Q: The target is a tail assembly chaperone from Alphaproteobacteria, or possibly one domain of it: MSSTKRIVLPPTHDVETVPFADGEEAWFWFSRCQLMRMDGARFVAGMVETPRPCDPDDVYRAVMDIYRQRLIGNPHLQVLGSYGEKLTPPDEYMREEQKDASLWRDALGRLAVALQKKGIVCKEEKRDE

The starting design is a 63-residue minibinder: MELSKEAKELLESYGVDPENPTAEQVFRVMMRVFKDSDVDSEEAVEYIFEAYDYVIELEEENQ

Predicted complex (target, then binder):
């Protein structure tokens, strides 16, 4: 084995923050941040979240904005709250959760667009080059 | 800046002291309001947004 050429240099620039892959990742991150706030005694020192280019409040404001723009409604908020608190998405294979899964995808798609404009979620890459 | 009477009443209905709310308390209420959001809850959603903005501004001012 001649694997001594592995060089691991930690990024020291803007790479220190990583945009979310999609709205679901951002929303679960927001939910975890707020749950840790509520349950600070369970927070384990040394646990490192991926550094993000935003505060949890930026995710909250994006949800508020799209709600006020009427892009999502109360049924969407209900699903965001319920499944965000659980930190798990609705199960589309359960009959009882199929409607929730549809609302979840719709809400998070709207959230993703809003966050993409702010550089918080990765923008869709053009595929036709 | 101060909370509206309606926002204070919302917080009280969920057991939060409207005169000294913390961000943690308001977030907990917000998630409950979201989960309860059905009939007539559009106003509750707006009041909890107001309350959340309020406590965030307080934390920023106390920085």
């Amino acid at each position: 084995m001649s694997s001594t050429k592995r060089i691991v240099l930690p990024p020291t620039h803007d790479v220190e923050t990583v945009p979310f892959a999609d709205g679901e990742e951002a929303w679960f991150w927001f939910s975890r941040c707020q749950l840790m706030r509520m349950d600070g005694a369970r927070f384990v020192a040394g646990m490192v979240e991926t550094p993000r280019p935003c505060d949890p409040d930026d995710v909250y404001r994006a949800v508020m904005d799209i709600y006020r723009q009427r892009l999502i409604g109360n049924p969407h908020l209900q699903v965001l709250g319920s499944y965000g608190e659980k930190l798990t998405p609705p199960d589309e294979y359960m009959r009882e959760e199929q409607k929730d899964a549809s609302l979840w995808r719709d809400a998070l798609g709207r959230l993703a667009v809003a966050l993409q404009k702010k550089g918080i979620v990765c923008k869709e890459e053009k595929r036709d080059e | 800046m101060e909370l509206s009477k309606e926002a204070k009443e919302l917080l009280e209905s969920y057991g939060v002291d409207p005169e000294n709310p913390t961000a943690e308390q308001v977030f907990r209420v917000m998630m409950r309001v979201f989960k309860d959001s059905d009939v007539d809850s559009e106003e509750a959603v707006e009041y909890i947004f107001e309350a959340y903005d309020y406590v965030i501004e307080l934390e920023e001012e106390n920085q």

Where do they meet?

A: On a mostly helical site, where the target's Phe30, Tyr60, Met64, Tyr67 and Leu77 offer nonpolar surface alongside charged residues such as Arg37, Arg68 and Glu85. The binder engages it mainly through its second and third helices. All structures, and all verdicts on binding, are computed rather than measured. Each candidate is made from the reference, the best design so far, and compared with it.

Q: Is K35I worth synthesizing for tighter binding?

A: Probably not; predicted binding looks unchanged, so the reference stays. In the binder's second helix, Lys35 forms a salt bridge with target Glu85. Isoleucine gives that up but keeps the contacts with target Gln78, Gly81 and Ser82, suggesting the bridge is dispensable.

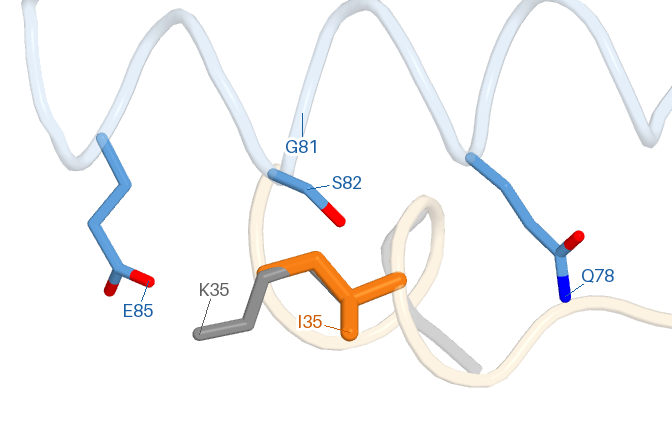
K35I, with the old side chain gray, the new one orange, and target Gln78, Gly81, Ser82 and Glu85 blue. Here and below, any dashes link polar atoms that lie close in one sampled model; the text follows the consensus of the predictions, so the two can differ.

Q: Would M30D/F49H hold the target more firmly?

A: No, far less firmly, by prediction. Binder Met30 rests against target Phe30 and Tyr60, and binder Phe49 against target Tyr60, Met64 and Tyr67. With both made polar, the binder cannot be placed reliably. Lost hydrophobic packing is a likely cause, though this candidate cannot apportion the blame.

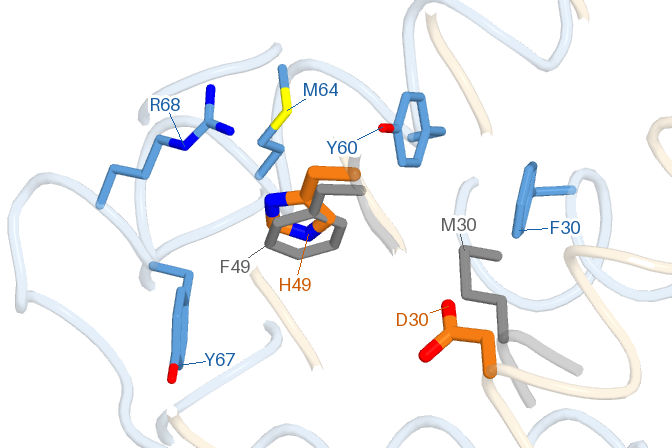
M30D/F49H laid onto the reference's pose, with target Phe30, Tyr60, Met64 and Tyr67.

Q: Does A23M bring stronger binding?

A: Yes, much stronger predicted binding, and this becomes the reference. Ala23, in the binder's second helix, only grazes target Arg37, whereas methionine lies against it. Arginine has a nonpolar stem, which a longer side chain can plausibly cover.

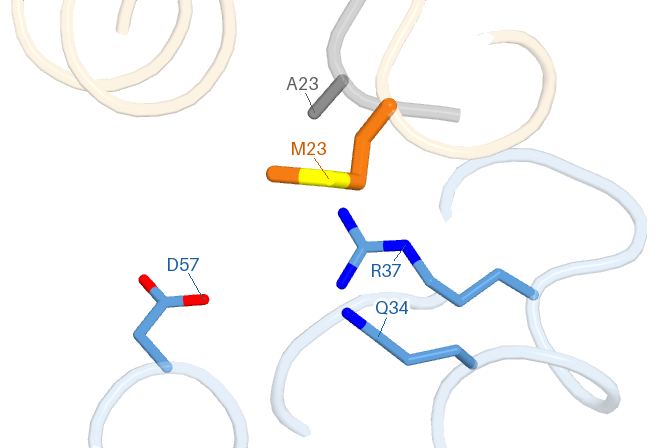
A23M beside target Gln34, Arg37 and Asp57.

Q: Is F49V tolerated without loss of affinity?

A: No, predicted affinity falls sharply, and no dependable bound arrangement emerges. Valine is hydrophobic but probably too short to reach from the third helix across target Tyr60, Met64 and Tyr67 as the ring does.

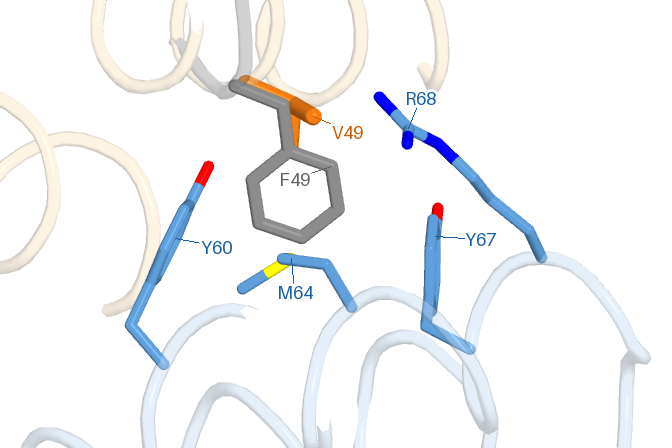
F49V with target Tyr60, Met64, Tyr67 and Arg68.

Q: Does F27L weaken or strengthen the association?

A: It greatly weakens the modelled association. Binder Phe27 touches target Phe30, Ser31, Gln34 and Leu35; leucine retains only Gln34. Binder Met23 and Met31 lose contacts too, so the ring may help seat the whole second helix.

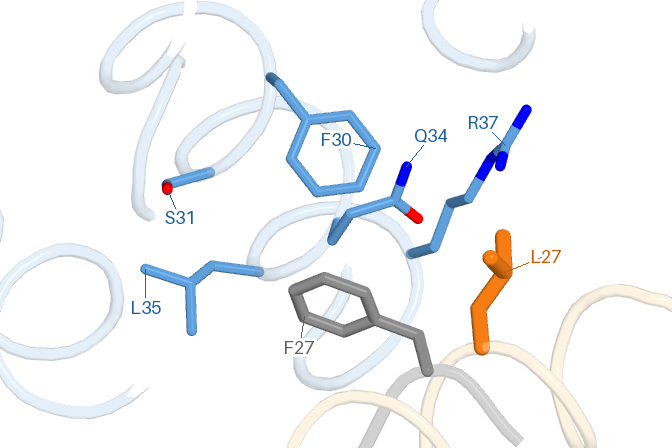
F27L among target Phe30, Ser31, Gln34 and Leu35.

Q: Does E42L bind less well than the reference?

A: No, it is predicted to bind about as well, and is not kept. Either side chain at this third-helix position merely brushes target Tyr67 and Asn74, so leucine apparently finds little to grip.

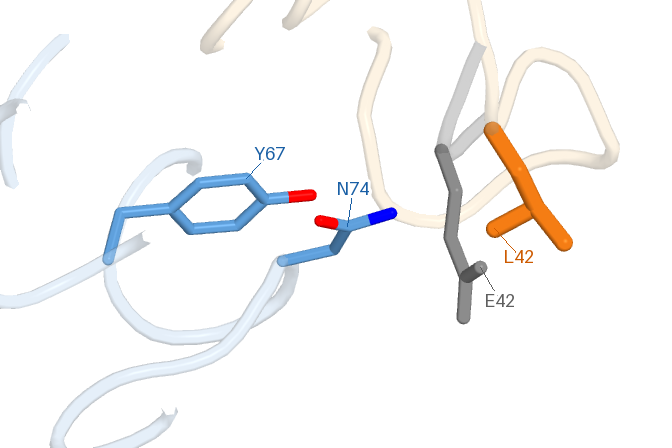
E42L near target Tyr67 and Asn74.

Q: If I want tighter binding, is K35A worth making?

A: Likely yes; predicted binding improves, making this the reference. Alanine keeps contact with target Ser82 while giving up the Glu85 salt bridge and the packing against Gly81. Elsewhere, binder Glu24 gains contact with target Arg37. Since isoleucine brings no gain here, small size may be what lets the helix settle.

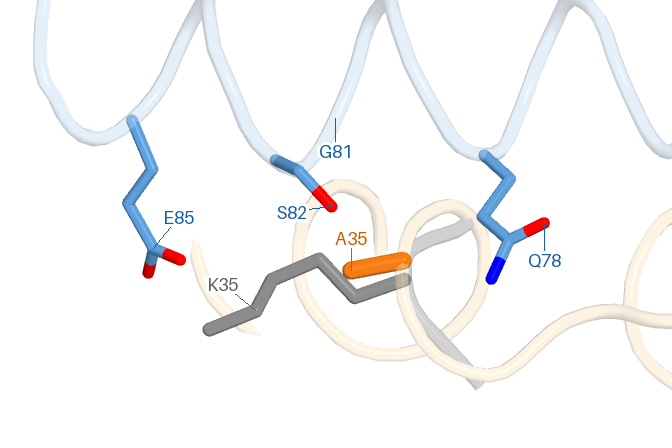
K35A with target Gln78, Gly81, Ser82 and Glu85.

Q: Would E24L/S37A give a firmer hold?

A: Yes, a firmer hold is predicted, and both swaps carry forward. Binder Leu24 keeps glutamate's contacts with target Arg37 and Met38 and adds nonpolar Leu35. In the binder's loop, Ala37 still touches target Asn74 but trades serine's hydrogen bond to it for a backbone bond to target Gln78. Binder Phe34 also gains a backbone hydrogen bond with Gln78. Either swap, or both, could be responsible.

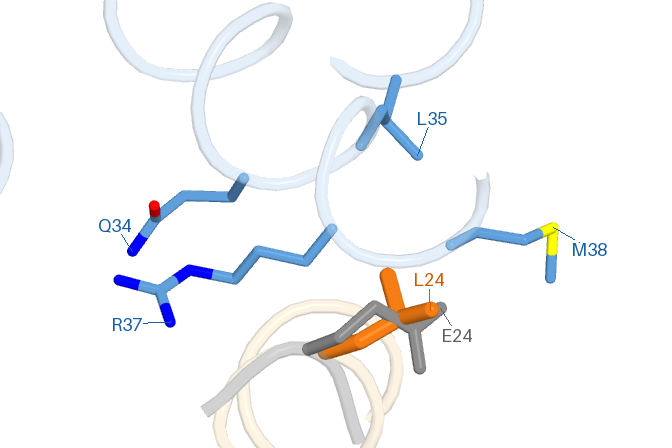
E24L beside target Gln34, Leu35, Arg37 and Met38.

Q: Does D38G/E59D produce stronger binding?

A: No, computed binding weakens, and the contacts do not explain why. Binder position 38 remains at the fringe near target Gln78, and binder Asp59 preserves the salt bridge to target Arg37.

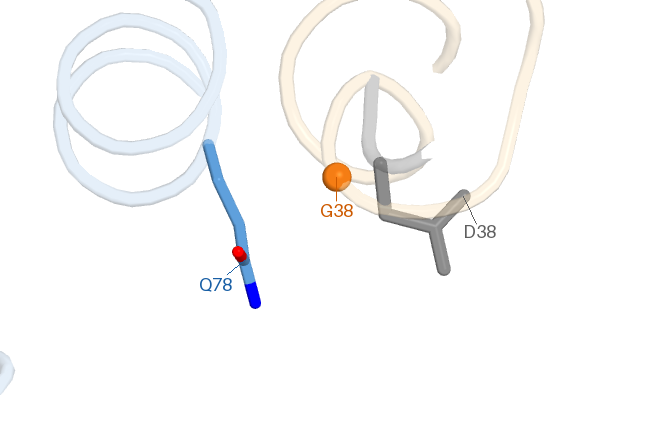
D38G near target Gln78.

Q: Can the binder take A35Y without losing affinity?

A: No, a large loss is expected. In this reference, binder Ala35 only skims target Leu77, Gln78, Gly81 and Ser82. Tyrosine leans on Ser82, but neighbouring binder Phe34 loses its contact with target Val63 and its backbone bond with target Gln78. The bulky ring may displace this end of the helix.

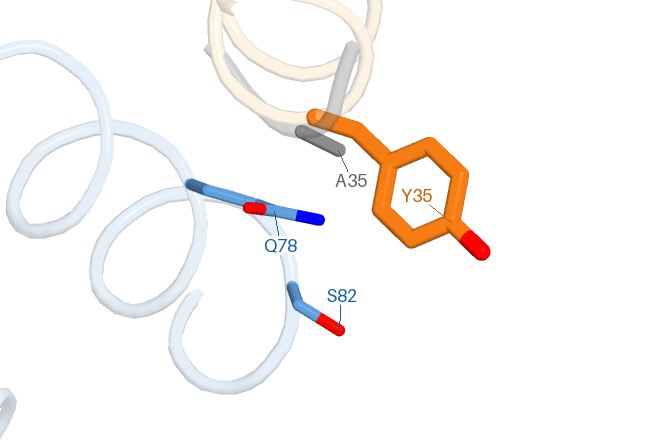
A35Y with target Gln78 and Ser82.

Q: Does L58V strengthen or weaken binding?

A: Neither, by prediction, so the reference stands. This third-helix position makes no lasting contact with the target as leucine or valine.

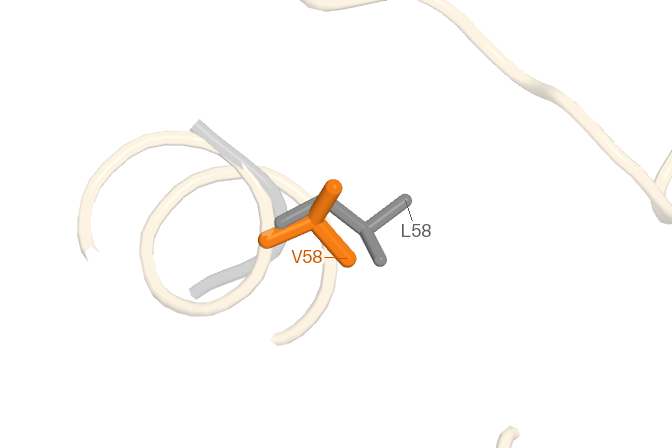
L58V, with no target residue close enough to draw.

Q: Does A44T bind any less well?

A: No, about equally well in the predictions, and it is not adopted. Neither alanine nor threonine engages the target consistently from this spot in the third helix.

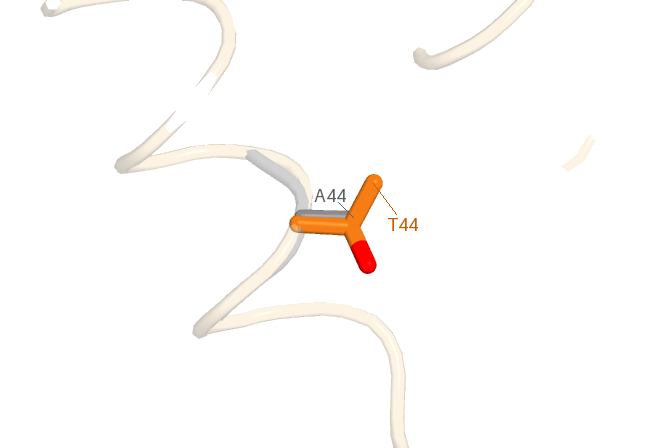
A44T, with no target residue within drawing range.

Q: Is E46L/Y52W worth synthesizing to gain affinity?

A: No, it is predicted to bind far worse. Leucine removes binder Glu46's salt bridge to target Arg68. Tryptophan keeps binder Tyr52's contacts with target Phe30 and Tyr60, but touches target Gln34 without the hydrogen bond. Binder Asp53 also loses its hydrogen bond to target Tyr60, and binder Met31 and Phe34 lose some packing. Lost polar pairing and added bulk may both matter; the swaps are not tested separately.

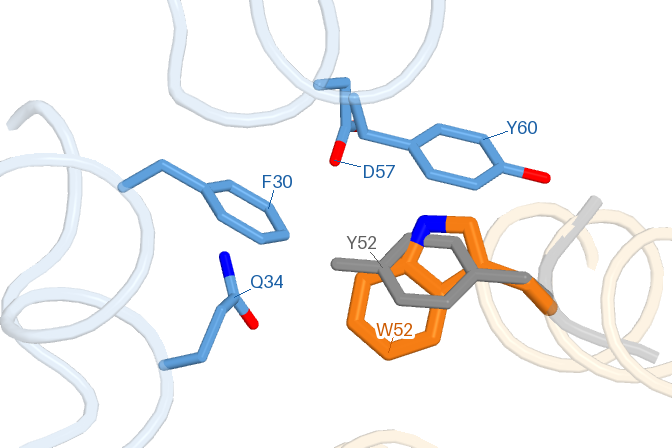
Y52W among target Phe30, Gln34, Asp57 and Tyr60.

Q: With E2H, would the binder hold on more firmly?

A: No, the computed hold is about as before, leaving the reference unchanged. This loop position near the binder's amino terminus has no stable target contact either way.

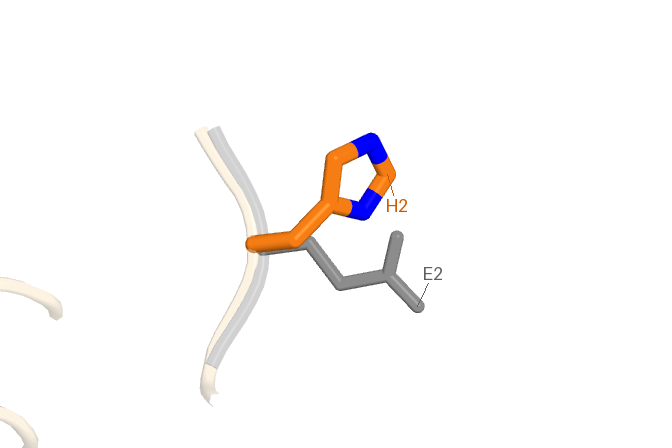
E2H, with no target residue near enough to show.

Q: Does E12R lead to stronger binding?

A: No, predicted binding roughly matches the reference, which stays. The charge reversal falls in the binder's first helix, where neither side chain has a steady partner on the target.

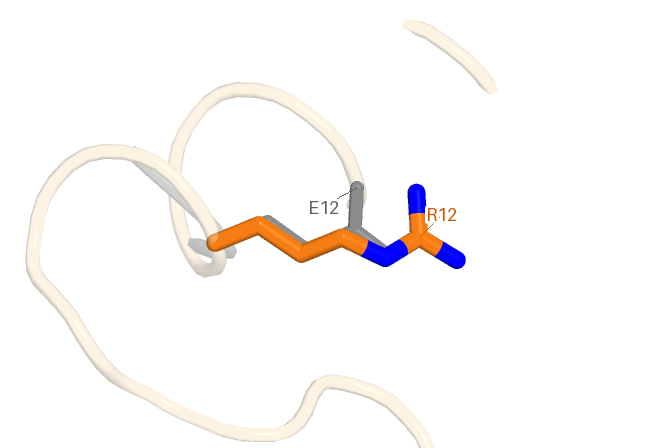
E12R, with no target residue close enough to appear.

Q: Is M30E tolerated?

A: No, predicted affinity drops steeply, and the binder's placement becomes uncertain. Methionine's contact with target Phe30 and Tyr60 suggests why: a carboxylate is costly to strip of water and bury against aromatic rings.

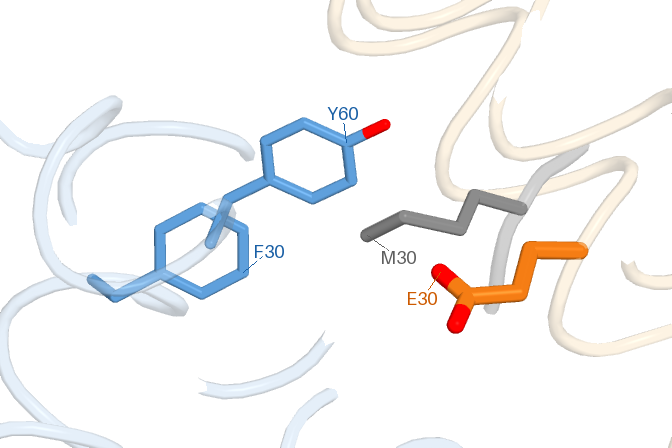
M30E with target Phe30 and Tyr60.

Q: And does M30R weaken or strengthen the association?

A: It severely weakens the predicted association, again leaving no trustworthy bound structure. With both charges faring badly, the patch at target Phe30 and Tyr60 seems to need a nonpolar partner.

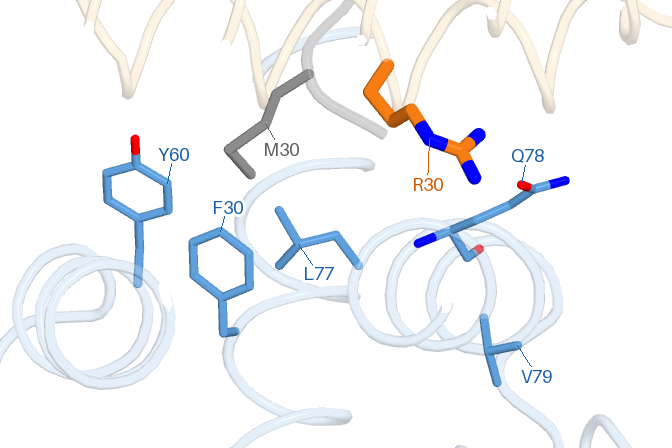
M30R with target Phe30, Tyr60, Leu77, Gln78 and Val79.

Q: Which design comes out best overall?

A: The one carrying A23M/E24L/K35A/S37A, which has a confidently modelled interface and is predicted to bind far better than the start: MELSKEAKELLESYGVDPENPTMLQVFRVMMRVFADADVDSEEAVEYIFEAYDYVIELEEENQ

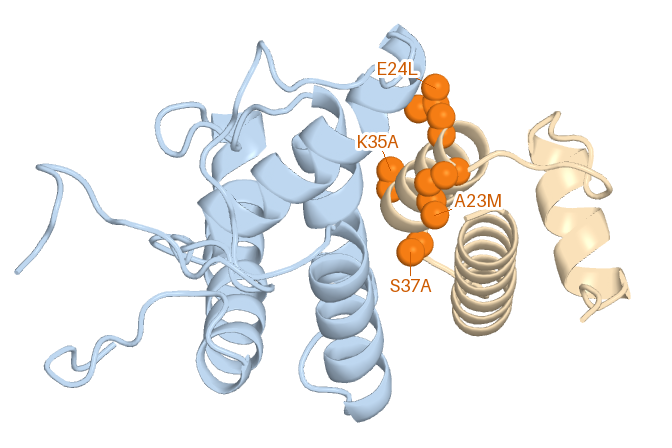
The final complex, with the target pale blue, the binder pale orange, and the side chains changed by A23M/E24L/K35A/S37A as orange spheres.

Q: So what does this target want from a binder?

A: The predictions favor a hydrophobic core, with aromatic rings at binder positions 27 and 49 and methionine at 30, covering target Phe30, Tyr60, Met64 and Tyr67. Binder Met31, Phe34 and Val45 extend that surface, though no swap tests them. Around it, they favor a long nonpolar side chain at binder position 23 against target Arg37, a small one at 35, and binder Leu24 and Ala37 taken together. They also favor keeping binder Glu46 and Tyr52, as a pair, for their polar bonds to target Arg68 and Gln34.

On the binder, they argue against charge at 30, smaller aliphatic replacements for the rings at 27 and 49, a bulky ring at 35, and the combination D38G/E59D. The swaps outside the interface, at 2, 12, 44 and 58, leave predicted binding about where it is.